# Reshaping a minibinder against a CENP-V/GFA domain

The starting design was a 64-residue, three-helix minibinder set against a bacterial CENP-V/GFA domain-containing protein.

Target sequence: MESARLTGRCLCGAVHYGSPGPVLFSIVCHCRDCQRASGSGGVPVLGVPKPSFICQGPVKQSRIIGGSGLPAVRNFCGDCGSLLFGTPESAPEMVTIYVGSLDDPALFSPTAVLFVGQRPPWAKLATPLTEHETLPEH

Starting binder: DDDWAKKMSDDQFYFQVFLSRLALKQLKKNGEKDKDTYDKFARIFKRALKARGFGEEDIEFLLQ

Backbone model:
Amino acid sequence: MESARLTGRCLCGAVHYGSPGPVLFSIVCHCRDCQRASGSGGVPVLGVPKPSFICQGPVKQSRIIGGSGLPAVRNFCGDCGSLLFGTPESAPEMVTIYVGSLDDPALFSPTAVLFVGQRPPWAKLATPLTEHETLPEH
Amino acid sequence: DDDWAKKMSDDQFYFQVFLSRLALKQLKKNGEKDKDTYDKFARIFKRALKARGFGEEDIEFLLQ
């Protein structure tokens, strides 16, 4: 039996979640929507299948239509406001975990950096990764 | 049904397509272990693309 490989929580501990994986993707997104929603220079995220994702606690949602960047539905703790994960409306059954909410954020191993044209100069990663001005070419 | 695909901006929709393609490639690489998940994701992905007006040939290209 494979235990929950990825676990996380909000700042106050009222919301916690887990997933056995697999990790479907690991990216850093620098679009302005991600910056504004997180209050950071970019958002490191990883994806897991939704059916095996388990979450407990007072989660609230913020829904933005018409913007660009990561999935439009963002889940945060209703008690402390911590941004935890996204649930894309249109994608196959996936959850995009905001890496800062992981219990062990060192599990994050990004493979690509997106929207670097919108990245503030101070937000460049220390490790070399494939960088894209917006999205990789089809 | 798939009305959400019609309401999204082009940028949001293409970003969701990008993430879905990454997920499908990883599930396919994982092999038999994740075959059922791959099949479900691919079915949903194709349905969303059809709802947005993609033809069969374009859909098959995006699944490569």

All structures and effects on binding here were computed predictions, not measurements.

The binder's second helix supplied most of the interface. Its Gln12 met target Gly66 and Gly67, its Phe15 and Phe18 lay around target Leu114, and its Leu19, Leu22, Ala23, Gln26 and Leu27 followed the target strand bearing Leu24 and Phe25. Binder Trp4 and Met8, along with Phe41 and Ile44 of the third helix, bordered the target's Glu89–Glu93 loop. Each variant was built on the best design so far, called the reference, and compared with it.

## The central helix and its neighbours

The first variant combined A23E and I44A. Binder Ala23 had rested on target Leu24, and Ile44 on target Pro92 and Glu93. The pair brought a large loss of predicted affinity. The binder could not be placed reliably. A charge beside a leucine and a shortened hydrophobic side chain were both plausible causes.

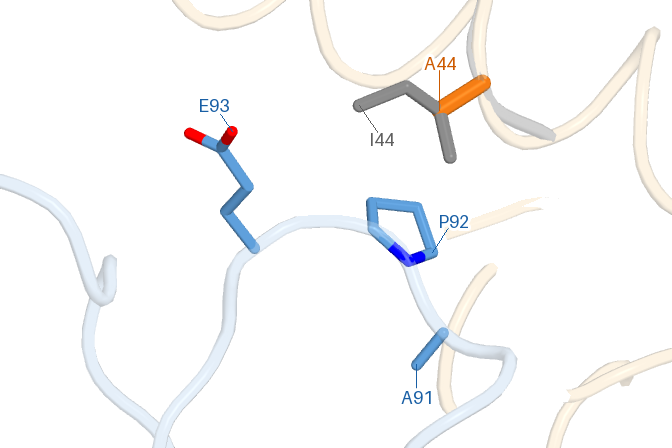
I44A is shown near target Ala91, Pro92 and Glu93, with the old side chain gray, the new one orange and the target's residues blue. In every panel, a dashed line is a polar contact in that particular model; some don't hold up in repeat predictions, and the text doesn't count them.

Y14Q replaced a second-helix tyrosine that only grazed target Leu135. The prediction was a worse binder. No dependable pose emerged, which so slight a contact did not explain, and the starting design remained the reference.

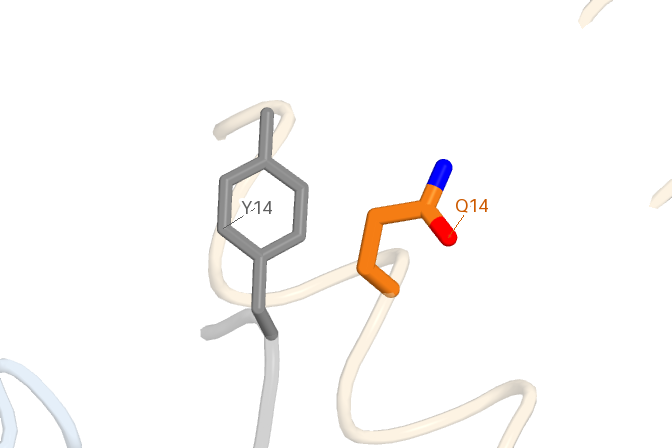
Y14Q is shown, with no target residue near enough to draw.

Y14Q was next paired with F15M, at a binder phenylalanine that had touched target Ile27, Leu70, Leu114 and Phe115. With both engineered in, the target was predicted to find the binder a tighter partner. Met15 gave up target Ile27, kept the other contacts and added Gly69 and Leu135, while Gln14 stayed peripheral. Since Y14Q alone had hurt, the gain pointed to methionine, whose flexible chain perhaps fitted this patch better than a rigid ring. Both swaps entered the reference.

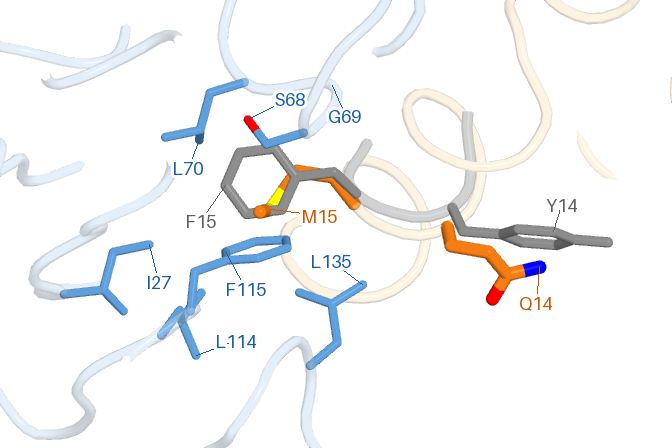
F15M and Y14Q are shown with target Ile27, Gly69, Leu70, Leu114, Phe115 and Leu135.

F18D put an aspartate where a binder ring had leaned on target Leu114 and Pro136. Carrying it, the binder was predicted to bind worse than the reference. Asp18 touched only target Leu135, and binder Met15 also lost target Leu114, although new contacts formed elsewhere. A carboxylate is costly to strip of water, and this nonpolar patch probably offered little in return.

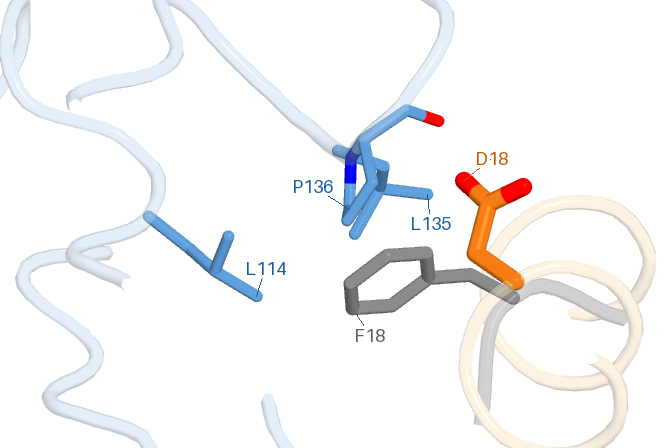
F18D is shown beside target Leu114, Leu135 and Pro136.

F41I changed a third-helix ring that had contacted target Leu24, Pro49, Glu93 and Met94. The mutant was expected to bind about as avidly as the reference. Ile41 merely brushed target Leu24, suggesting that the ring's packing had added little or was compensated elsewhere. The swap was not kept.

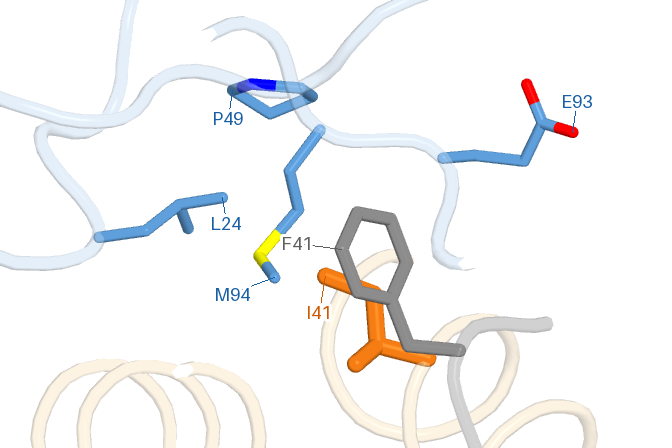
F41I is shown among target Leu24, Pro49, Glu93 and Met94.

## The approach to the second helix

M8G removed a side chain from the binder's first loop that had lightly touched target Ser90. Predicted affinity went down. Gly8 made no lasting contact, and the binder shifted, parting its Trp4 from target Glu89 and its Met15 from target Gly69. Glycine may have loosened the link between the helices.

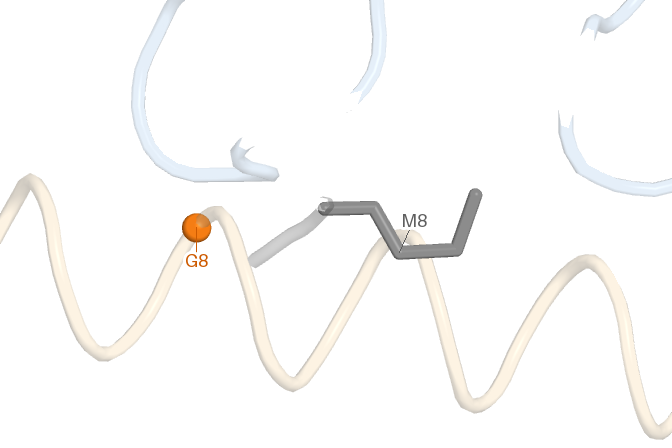
M8G is shown, with no target residue within drawing range.

D11F replaced a binder aspartate that skimmed target Gly67, Ser68 and Gly69. This variant led to a loss of predicted affinity. Phe11 reached target Phe115 and Leu135, but the pose moved and binder Met15 lost target Gly69 and Leu114. The ring seemed to win its contacts at a neighbour's expense.

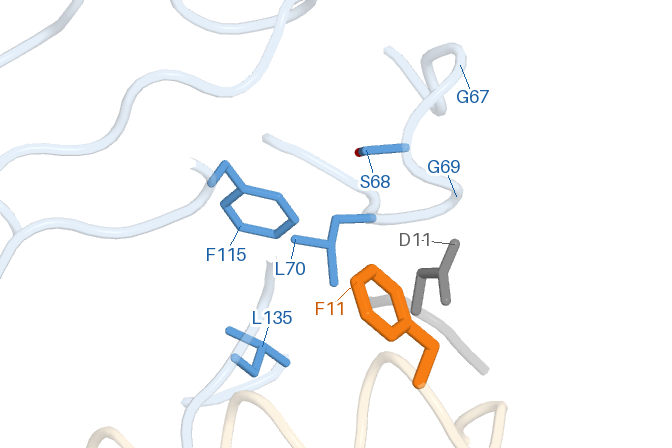
D11F is shown with target Gly67, Ser68, Gly69, Phe115 and Leu135.

## Around target Leu24 and Met94

A23L enlarged the binder alanine that sat against target Leu24. The computed result was a far worse binder. It had no trustworthy pose. Both larger residues tried here, one charged and one nonpolar, accompanied large losses, suggesting room for only a small side chain.

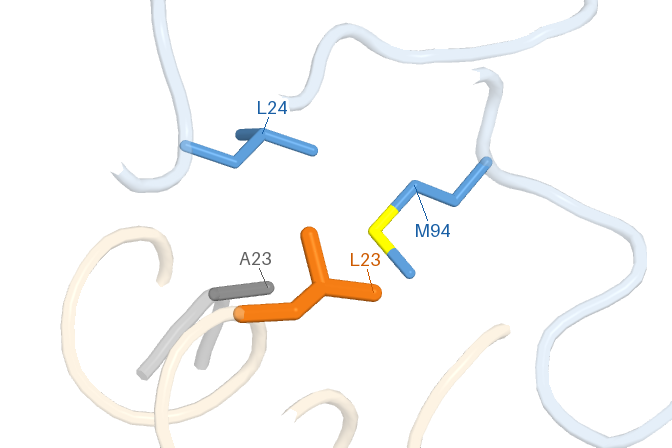
A23L is shown next to target Leu24 and Met94.

F41Y added a hydroxyl to the binder ring lying among target Leu24, Pro49, Glu93 and Met94. With this swap, the target gained a tighter partner in the prediction. Tyr41 left Leu24, kept the other contacts and hydrogen-bonded to the backbone of target Glu93. The pose shifted too, bringing binder Gln12 onto target Leu70 and Pro71, and binder Met15 onto target Ser90. Because trimming the ring to isoleucine had mattered little, the hydrogen bond and resettled pose were likelier explanations than bulk. This variant became the reference.

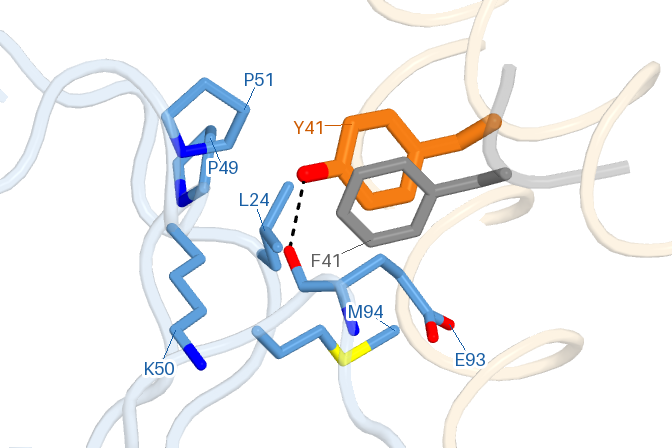
F41Y is shown with target Leu24, Pro49, Glu93 and Met94.

L27F exchanged a binder leucine nestled against target Pro22 and Leu24. Carrying the phenylalanine, the binder was modelled as binding far worse than the reference. Its position on the target became uncertain, possibly because a broad, flat ring could not fit where the leucine had.

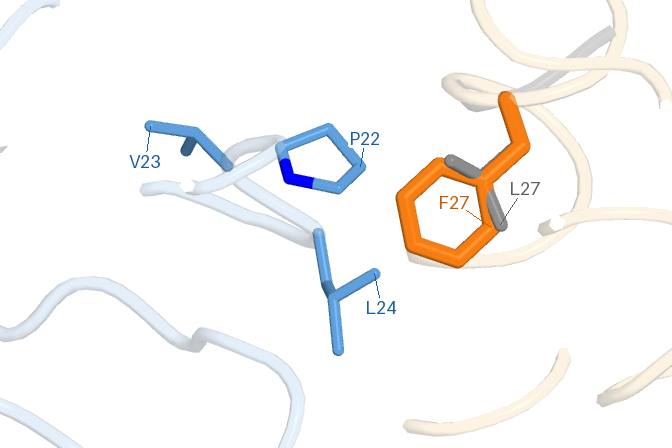
L27F is shown near target Pro22, Val23 and Leu24.

K33A shortened a lysine in the binder's second loop that had no persistent target contact. The mutant was expected to bind less avidly than the reference. Ala33 also stayed clear, yet the pose changed and binder Gln12 lost target Leu70 and Pro71. Contacts at the swapped site did not explain this.

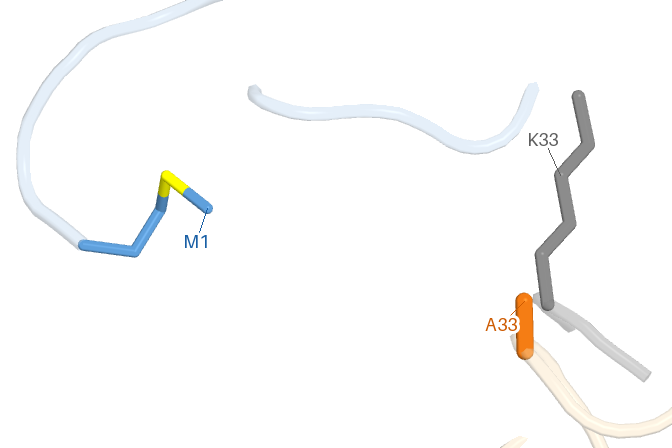
K33A is shown with target Met1.

## Along the second helix's contact face

L19T altered the binder leucine lying on target Phe25. Predicted affinity fell sharply. No reliable arrangement of the complex was found. Threonine is shorter, more polar and less comfortable in a helix, so it may have weakened both the packing and the helix itself.

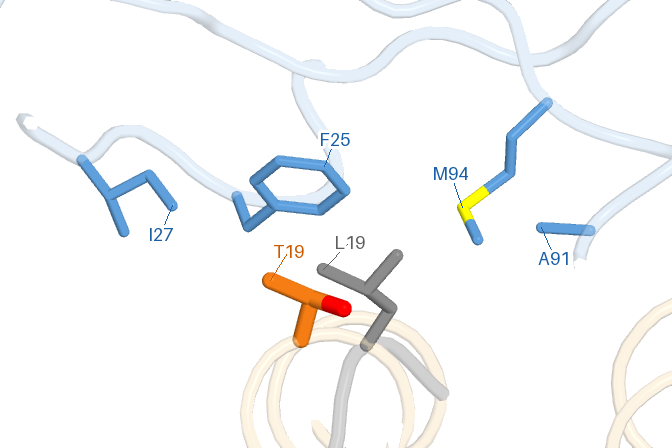
L19T is shown with target Phe25, Ile27, Ala91 and Met94.

Q16H replaced a binder glutamine that touched target Ser90 and hydrogen-bonded to target Glu93. The variant yielded a gain in predicted affinity. His16 stayed against Ser90 and now hydrogen-bonded to that residue's backbone. A stiffer side chain may have secured this target loop at a lower cost in flexibility. The swap joined the reference.

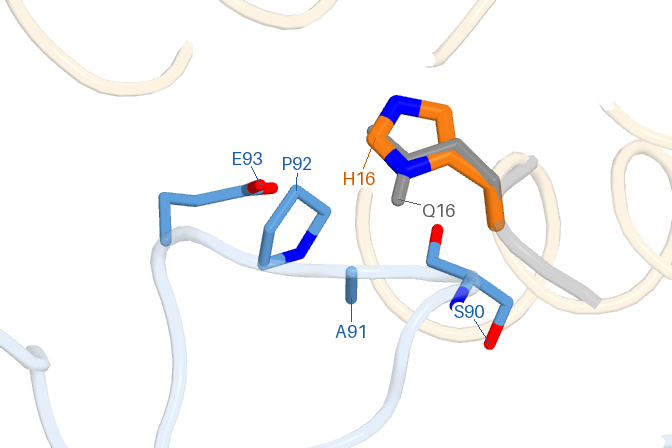
Q16H is shown beside target Ser90, Ala91, Pro92 and Glu93.

W4F and F18V came together. Binder Trp4 had rested on target Pro92, and Phe18 on target Leu114, Leu135 and Pro136. The prediction was essentially no change in binding. Phe4 retained Pro92 and Val18 lost only Leu114, so smaller nonpolar residues appeared adequate. Neither was carried forward.

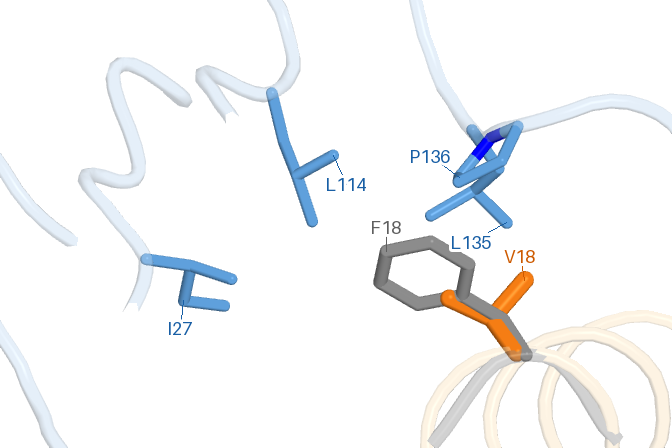
F18V is shown with target Ile27, Leu114, Leu135 and Pro136.

M15A and F18Y changed the binder methionine touching target Ser90 and Leu135, and the ring touching target Leu114, Leu135 and Pro136. With both built in, the target was expected to find the binder a looser partner. Ala15 scarcely reached Ser90, and Tyr18 kept only Leu114. Losing methionine's reach would fit the earlier result at position 15, but the tyrosine could also have contributed.

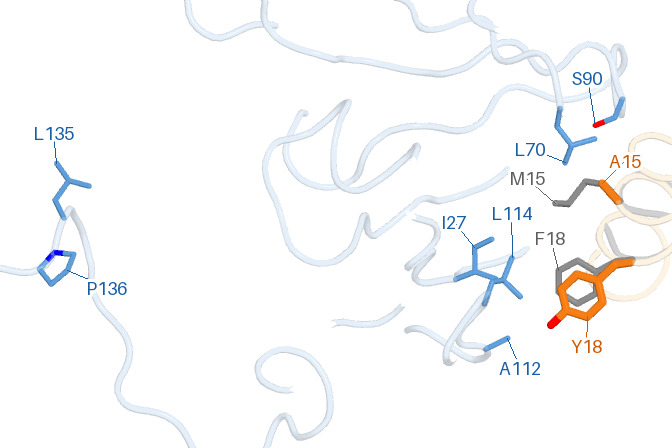
M15A and F18Y are shown with target Ser90, Leu114, Leu135 and Pro136.

F18A removed that same ring from the target's Leu114 patch, while D34S changed a binder loop residue lying against target Pro22. Carrying both, the binder was predicted to bind much like the reference. Ala18 still touched target Leu135, Ser34 grazed target Pro22, and binder Leu22 moved from target Phe25 to Pro136, perhaps covering for the ring. The reference stayed unchanged.

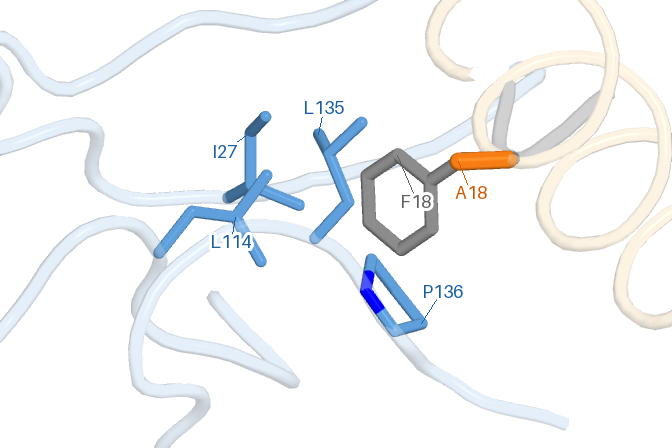
F18A is shown near target Ile27, Leu114, Leu135 and Pro136.

Q12R was combined with I44V. Binder Gln12 had lain on target Leu70 and Pro71, and Ile44 on target Glu93. The double mutant was expected to bind far less avidly than the reference. Both new residues kept those contacts, but Arg12 came close to target Arg63. Repulsion between the positive charges was a plausible cause, although the valine's share could not be separated.

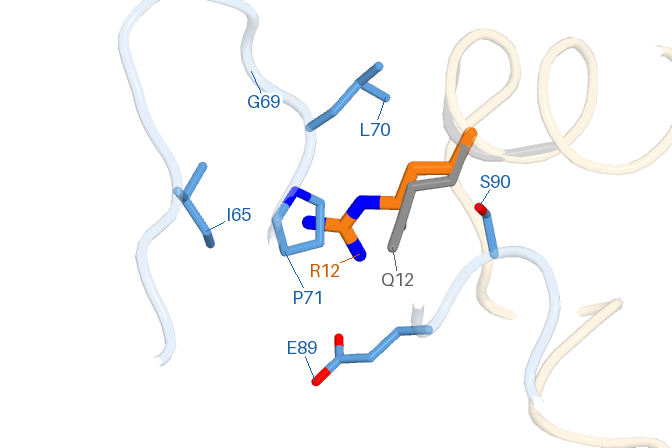
Q12R is shown with target Leu70, Pro71, Glu89 and Ser90.

L22M replaced another binder leucine resting on target Phe25. Predicted affinity stayed about level. Met22 kept that contact and also reached target Ile27, its extra reach perhaps offset by greater flexibility. The swap was not adopted.

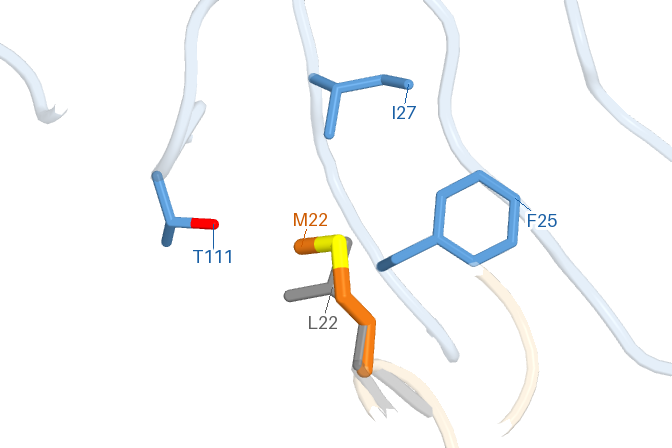
L22M is shown beside target Phe25, Ile27 and Thr111.

## The interface as a whole

The best design carried Y14Q, F15M, Q16H and F41Y. It was predicted to bind far better than the start, and its interface was modelled with confidence.

Final binder: DDDWAKKMSDDQFQMHVFLSRLALKQLKKNGEKDKDTYDKYARIFKRALKARGFGEEDIEFLLQ

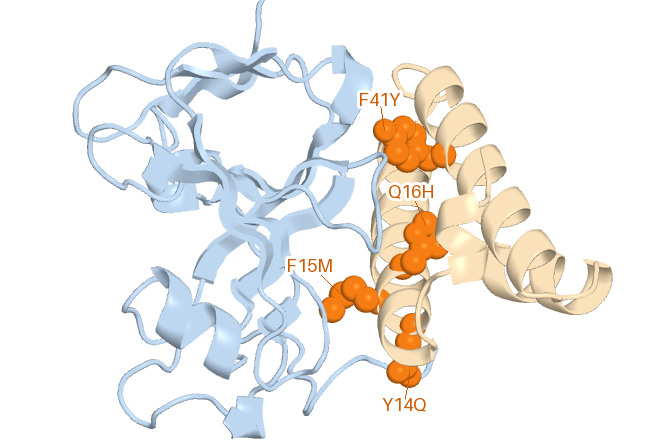
The final complex is shown with the target pale blue, the binder pale orange and the side chains that differ from the start as orange spheres.

Along the target's Pro22–Phe25 stretch, the predictions favored a closely fitted nonpolar face, with leucines at binder positions 19 and 27 and a small alanine at 23. At the target's Ser90–Glu93 loop, they favored rings able to hydrogen-bond to the backbone, namely binder His16 and Tyr41. A flexible methionine suited position 15. Position 22 accepted leucine or methionine, and position 18 tolerated smaller nonpolar residues, at least in paired swaps.

The predictions argued against enlarging binder residues 23 or 27, and against threonine at 19, a negative charge at 18 or phenylalanine at 11. Less certainly, they disfavored a positive charge at 12, near target Arg63, and shortening Ile44, since these appeared only in pairs. They also favored keeping binder Met8 and Lys33, loop residues whose replacement shifted the pose even though they had made little or no contact with the target.